The target is a CUB domain-containing protein from Pseudomonas, possibly just one domain of it, with this sequence: MKSPNAFFEAPFLHNTQSPYIMTYDEFLGGKLRCSVVARYPNKIGETLTFYLIADTPYPSLDIIEIYSEQELWGTNVDRTRFSELEGKQVHAFFVVTRDSTFVGFSAMLRFEILAQ

The binder is a nanobody (VHH) that starts as: EVQLQASGGGLVQPGGSLRLSCAASGIIFSRYLMSWYRQAPGKQREVVATINIDGVTAYQDSVEGRFTISRDMAKNTVYLQMNSLKPEDTAVYFCNADHEHIVDDEYWGQGTQVTVSS

Predicted starting complex, target first:
């Protein structure tokens, strides 16, 4: 079977004042949920994995099982989930798989999370 | 249909306690970040406490140490234990369900009144 390979648009910051900067207050959370969001036509049964790459000992990631046909899926980025990213330059992208088979990946979003 | 049924409000003296409950139906409860918000007359609605799908909690500074959010996955219910209540805590309290991963998949309960006065 030929593997369908796709290259998706970069994810984007949702609910941040800047498209490329997450302020310290945004990262703390508490007002609006600030997220890295994929614009990706969902297909039930696929897995969407966000990678958040920064100068940290290990990659930060979130793994999402697609179970509905909602258009926009994202990962909440705040201090409770990703405290290691405080004050870092972050390169974010996502990978789509189905039954452990590669489907495609996105372009990279570069953004910064400000420290206090 | 999604329903969030908040209850447990009432009139209480300063220093007293109340426990709010919010029962959810029509969602896959384990997939939602649950929060309590409050709104005093003439004020904007503000987040009080949040609990994520992994059980990690966050609190507004003014309530930390006095309020505790918790959830019961078997009963599809989120709770807010409010201790050492102050008149400043007087508000309508709303529960909120926000999908951990689906953007703009959010629901609100109707609210329950909490009044703290002597």
């Amino acid at each position: 079977m030929k593997s369908p390979n796709a290259f998706f648009e970069a994810p984007f910051l949702h609910n941040t004042q800047s498209p490329y900067i997450m302020t310290y207050d945004e990262f703390l959370g508490g007002k609006l949920r600030c997220s890295v969001v994929a614009r990706y036509p969902n297909k039930i049964g696929e897995t969407l994995t966000f990678y958040l790459i920064a100068d940290t000992p290990y990659p930060s990631l979130d793994i999402i099982e697609i179970y509905s046909e909602q258009e926009l899926w994202g990962t909440n980025v705040d201090r409770t989930r990703f405290s290691e990213l405080e004050g870092k330059q972050v390169h974010a992208f996502f990978v789509v798989t189905r039954d452990s088979t590669f489907v495609g990946f996105s372009a990279m979003l570069r953004f910064e999370i400000l420290a206090q | 249909e999604v329903q969030l049924q908040a209850s447990g409000g009432g009139l209480v003296q300063p220093g007293g306690s109340l426990r709010l409950s919010c029962a959810a139906s029509g969602i896959i409860f384990s997939r939602y970040l649950m929060s309590w918000y409050r709104q005093a007359p003439g004020k904007q609605r503000e987040v009080v406490a949040t609990i994520n799908i992994d059980g990690v909690t966050a609190y507004q500074d003014s309530v930390e140490g006095r309020f505790t959010i918790s959830r019961d996955m078997a009963k599809n219910t989120v709770y807010l234990q409010m201790n050492s209540l102050k008149p400043e805590d007087t508000a309508v309290y709303f529960c909120n369900a926000d999908h951990e991963h689906i953007v703009d998949d959010e629901y609100w309960g109707q609210g329950t009144q909490v009044t703290v006065s002597s």

The site includes the target's loop from G29 to R33, its strand from L72 to N76, its loop from D78 to R81, and neighbours such as H14, V37 and Y67. Numbering runs sequentially along each chain, not by an antibody scheme, and all mutations are in the binder. Nothing here is measured: both the structures and the effects on binding are computational predictions.

The first variant combines L33→Y and S35→D in CDR1, I53→T in CDR2 and D98→Y in CDR3. Binder L33 grazes target R33, binder D98 forms a salt bridge with it, and the other two have no steady contact. The combination is predicted to strengthen binding greatly and is carried forward. Both tyrosines pack against target R33 and N76, binder Y33 hydrogen-bonds to target R81, and binder D35 takes over the salt bridge. Enclosing target R33 probably helps, though no single mutation can be credited.

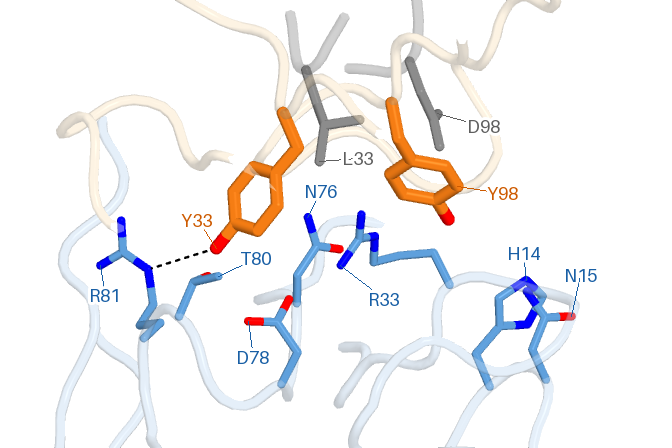
L33→Y and D98→Y near target R33, N76 and R81, with old side chains gray, new ones orange and target residues blue. Each close-up shows one of several predicted models, with close polar atoms joined by dashes; the description keeps to bonds found in a majority of the models.

Next, Y33→L, D35→S and Y98→D restore three original residues around target R33, while E100→A trims a side chain that skims the target strand. This is a far poorer predicted binder. The salt bridge returns to binder D98, but neither replacement for tyrosine packs against target N76, which may explain the loss.

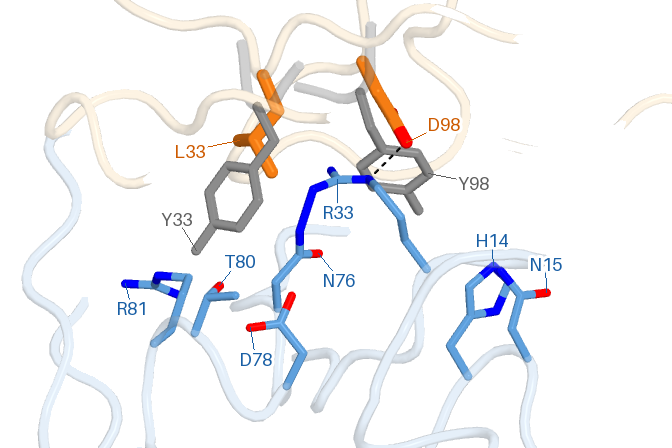
Y33→L and Y98→D beside target R33 and N76.

Y33→H alone shrinks the ring that contacts target R33, N76 and R81. It is predicted to be strongly deleterious. Histidine hydrogen-bonds to target N76, but the packing disappears and the nanobody shifts, suggesting that one polar contact cannot replace tyrosine's broad face.

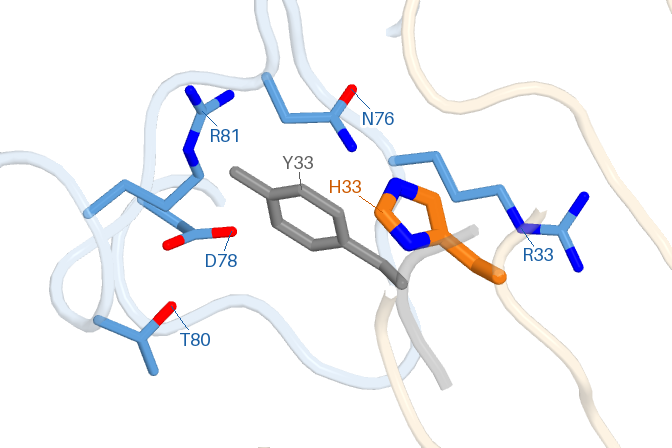
Y33→H among target R33, N76 and R81.

Another variant joins D35→S and E100→A with I102→V and V103→D. Binder I102 rests on target Y67, Q70 and W73, and binder V103 on target H14, V37, L72 and W73. Binding is predicted to weaken sharply. Binder S35 hydrogen-bonds to target R33, while the shorter V102 loses target Y67. The new aspartate hydrogen-bonds to target H14, but its charge probably suits this largely nonpolar patch poorly.

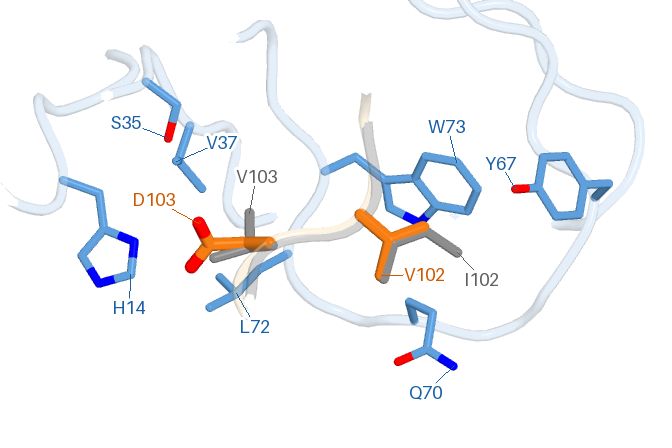
V103→D and I102→V against target H14, V37, Y67 and W73.

Y33→R puts a positive charge in place of the ring lying against target R33 and N76. The result is a much poorer predicted binder. Although the new arginine forms a salt bridge with target D78, it sits close to the target's own R33, so repulsion and lost packing likely outweigh the gain.

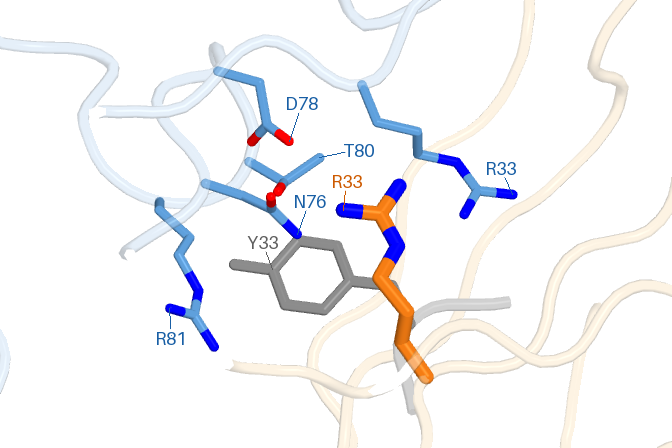
Y33→R near target R33 and D78.

Y33→H and Y98→R replace both tyrosines on target R33, accompanied by Y59→F and E100→H at positions that only brush the target. Together they are predicted to weaken binding greatly. Binder H33 and R98 each hydrogen-bond to target N76, but R98 brings like charge to target R33, and binder D35 loses its salt bridge. Charge crowding is a plausible contributor.

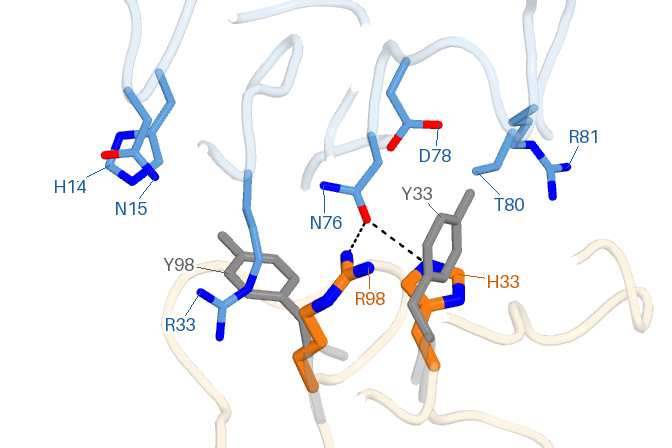
Y98→R and Y33→H around target R33 and N76.

Y59→F and Y98→R are then paired with H99→D and V103→L. Binder H99 hydrogen-bonds to target Y67, and V103 occupies the nonpolar patch. This set is predicted to be highly deleterious. Aspartate keeps the hydrogen bond, but binder R98 lies near the positive target K31, and leucine leaves target H14 and V37 for other contacts, perhaps because it is too large for the patch.

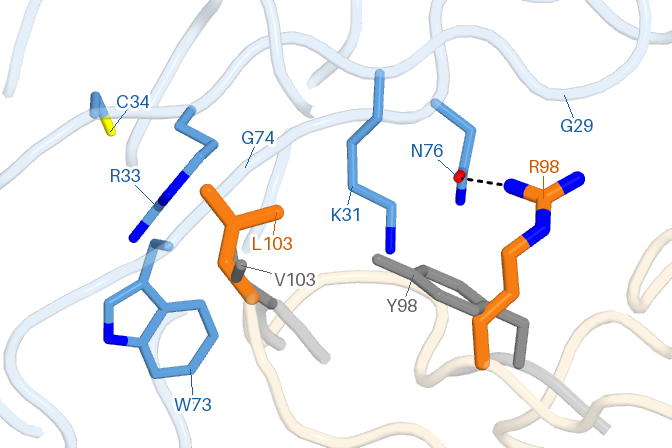
V103→L and Y98→R with target K31, R33, W73 and N76.

V103→S changes only the valine that sits on target H14, V37, L72 and W73. Binding is predicted to weaken. Serine makes a backbone hydrogen bond with target L72 but packs only against target V37, so valine's wider nonpolar contact seems to matter.

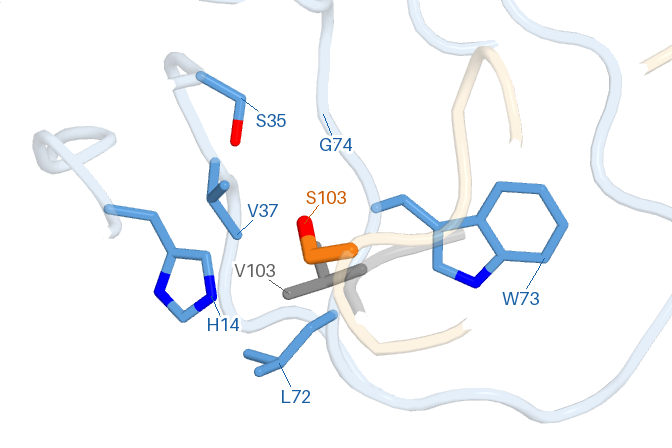
V103→S facing target H14, V37, L72 and W73.

Y33→R returns with I102→L, which reshapes the side chain on target Y67, Q70 and W73. The pair gives a far poorer predicted binder. Arginine again approaches target R33, and leucine loses target Y67. Since Y33→R is damaging alone, leucine's share is unclear.

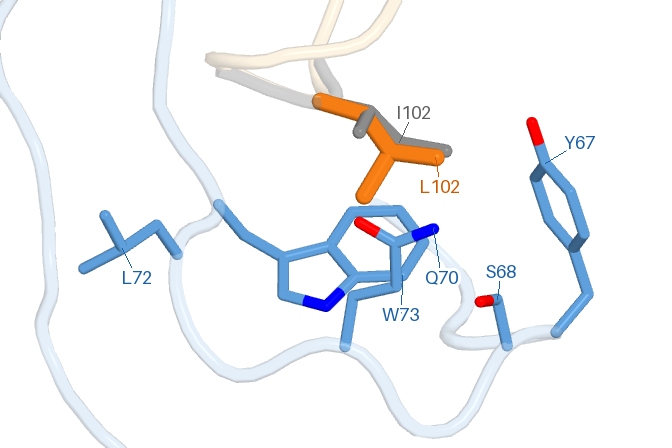
I102→L beside target Y67, Q70 and W73.

D35→S and Y98→Q replace the salt bridge partner of target R33 and a ring that packs against target R33 and N76. The pair is predicted to be beneficial and becomes the best design so far. Serine hydrogen-bonds to target R33 while glutamine packs against it, and the binder's framework gains contacts with target Y24, G29 and L32. Slimmer side chains may let the framework settle closer. Neither that salt bridge nor the hydrogen bond from binder Y33 to target R81, which also goes, appears essential.

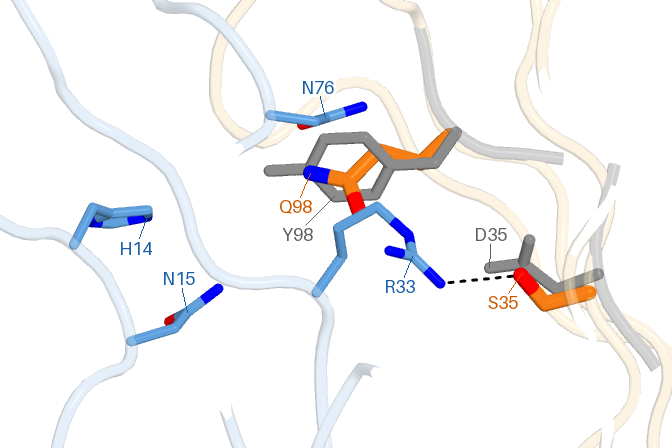
Y98→Q and D35→S near target R33 and N76.

On this background, E100→Q alters a residue skimming the target strand, and V103→F enlarges the one on the nonpolar patch. Binding is predicted to weaken severely. The nanobody cannot be placed reliably, so contacts offer no explanation, though phenylalanine may be too bulky.

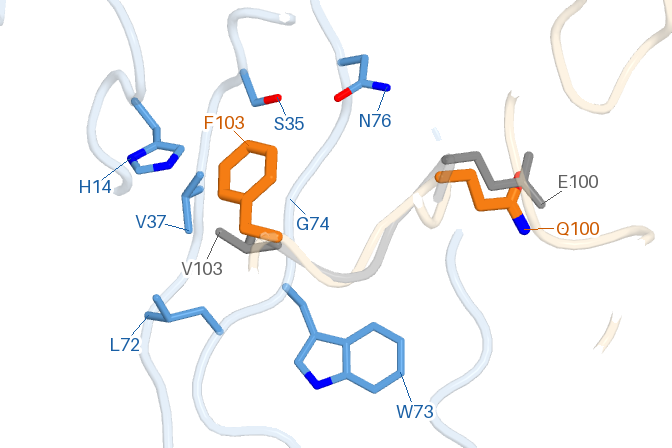
V103→F and E100→Q with target V37, L72, W73 and N76.

The next variant carries T50→E, Q98→D, H99→L and E100→L. Binder T50 and Q98 both contact target R33, and binder H99 bonds to target Y67. It is a much poorer predicted binder, with no dependable bound structure from which to assign a cause.

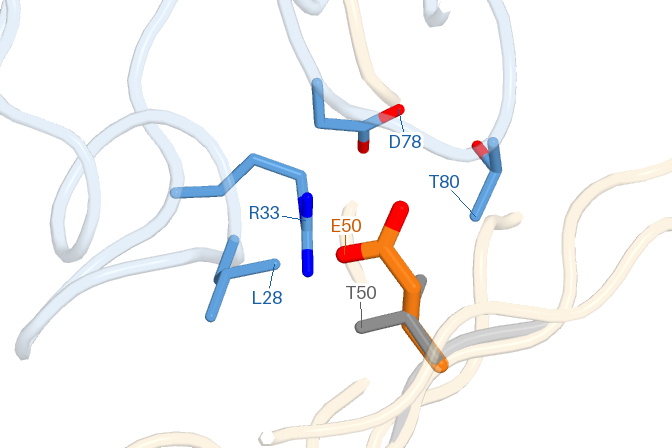
T50→E, overlaid on the earlier design's pose, near target R33, D78 and T80.

Y33→P and S35→E replace a ring and a hydroxyl that both meet target R33. They are predicted to be strongly deleterious. Proline only grazes target N76, and glutamate lands near the negative target D78. Lost packing and repulsion could both contribute.

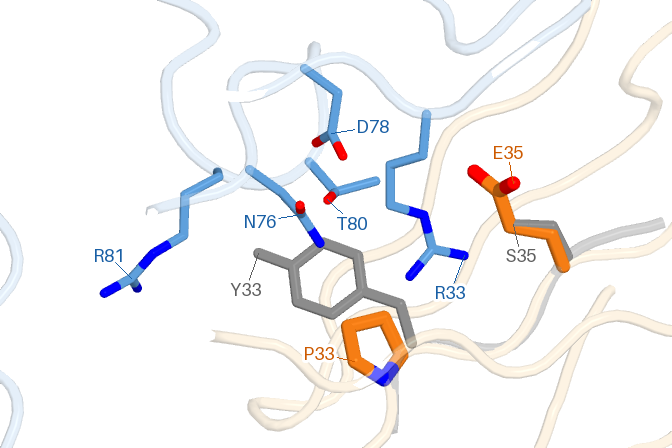
Y33→P and S35→E near target R33, N76 and D78.

Y33→V substitutes a small branched side chain for the ring spanning target R33 and N76. Predicted binding weakens greatly. Valine still touches target R33 but misses N76, and several framework contacts vanish, suggesting that nonpolar character without reach is insufficient.

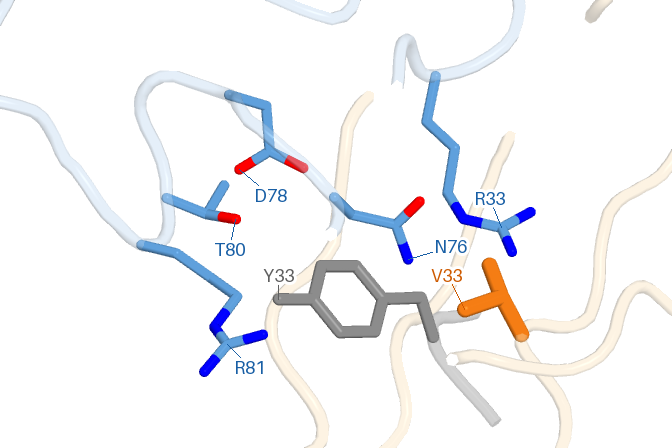
Y33→V next to target R33 and N76.

R31→W, Y33→H, D54→Y and E100→D come together. Binder R31 lies against target Y67 and binder Y33 against target R33 and N76, while the two acids make only glancing contact. This is a far poorer predicted binder, and its placement is uncertain. Y33→H, costly alone earlier, is one suspect.

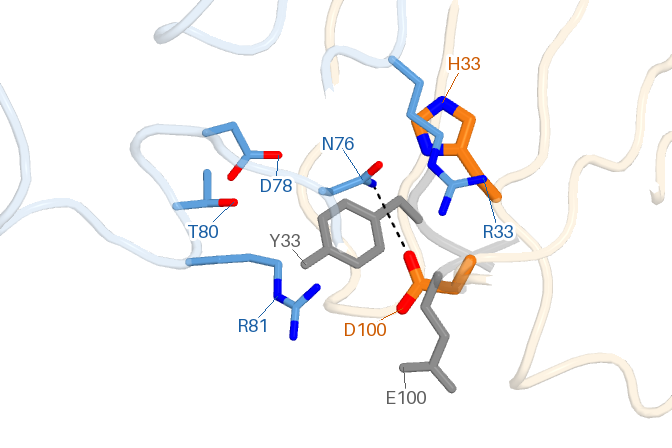
Y33→H and E100→D by target R33, N76 and R81.

S35→K, N52→R and H99→N change the hydrogen-bond partners of target R33, T80 and Y67 respectively, alongside E100→A. The set is predicted to weaken binding substantially. Asparagine retains target Y67, arginine trades target T80 for a salt bridge with target D78, and lysine finds no steady partner. Binder Y33 also comes off target R33, so a disturbed network around that arginine may be responsible.

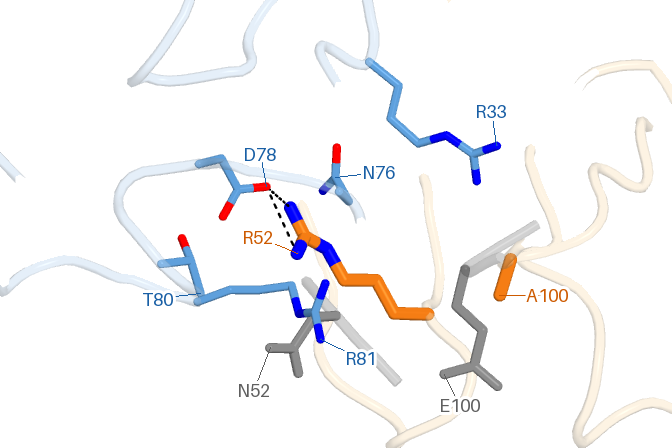
N52→R and E100→A with target R33, D78 and T80.

E106→W replaces a CDR3 glutamate that scarcely reaches target L32. It is predicted to strengthen binding and is kept in the best design so far. Tryptophan packs against that leucine, while binder Q98 and H99 gain hydrogen bonds with target R33 and N76 respectively. A broad ring probably covers leucine better than a carboxylate can.

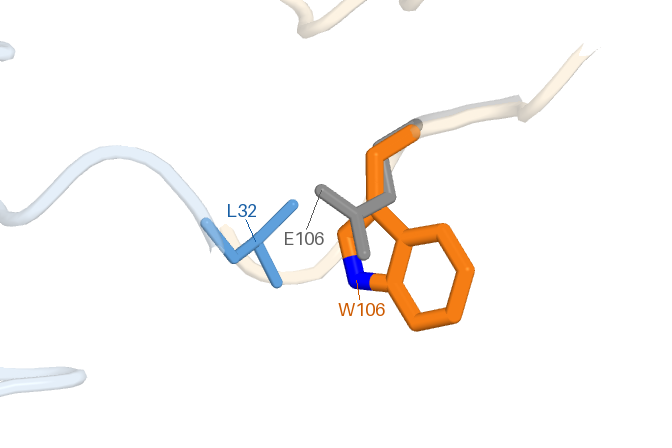
E106→W beside target L32.

S35→Y and T50→Y enlarge two partners of target R33, while I102→N and D104→N alter residues contacting target W73 and H14 respectively. The variant is predicted to be highly deleterious. The nanobody shifts, neither tyrosine bonds to target R33, and binder N104 lacks the bond to target H14, although binder N102 bonds to target Y67 and S68. The rings may not fit where small hydroxyl side chains did.

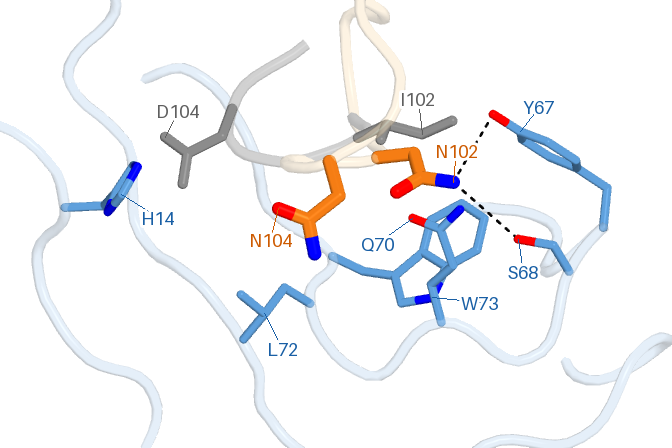
I102→N and D104→N near target H14, Y67, S68 and W73.

The best design overall is the E106→W variant, a far better predicted binder than the start. It carries L33→Y, I53→T, D98→Q and E106→W, with position 35 back to serine: EVQLQASGGGLVQPGGSLRLSCAASGIIFSRYYMSWYRQAPGKQREVVATINTDGVTAYQDSVEGRFTISRDMAKNTVYLQMNSLKPEDTAVYFCNAQHEHIVDDWYWGQGTQVTVSS

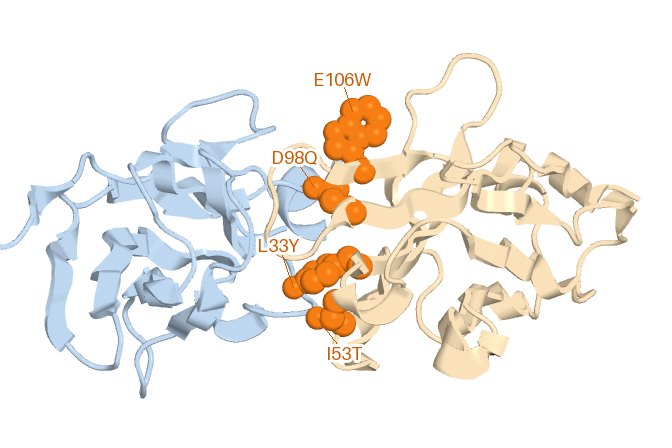
The final complex, with the target pale blue, the binder pale orange and side chains that differ from the start as orange spheres.

The predictions favor a binder that surrounds target R33 with packing and neutral hydrogen bonds. Tyrosine at binder position 33 has the clearest support, since histidine, arginine and valine each fare far worse. Small hydroxyl side chains at binder positions 35 and 50 and glutamine at 98 complete the arrangement, though none is tested alone.

Elsewhere, they favor a compact nonpolar valine at binder position 103 against target V37, L72 and W73, and tryptophan at 106 over target L32. The modelled interface also rests on binder N52 at target T80, binder R31, H99 and I102 at target Y67, binder H101 along the target strand, and framework contacts with target G29 and K31. They disfavor shrinking binder Y33 or making V103 polar. Combined mutations also caution against positive charge beside target R33, negative charge beside target D78, and extra bulk at binder positions 35, 50 and 103.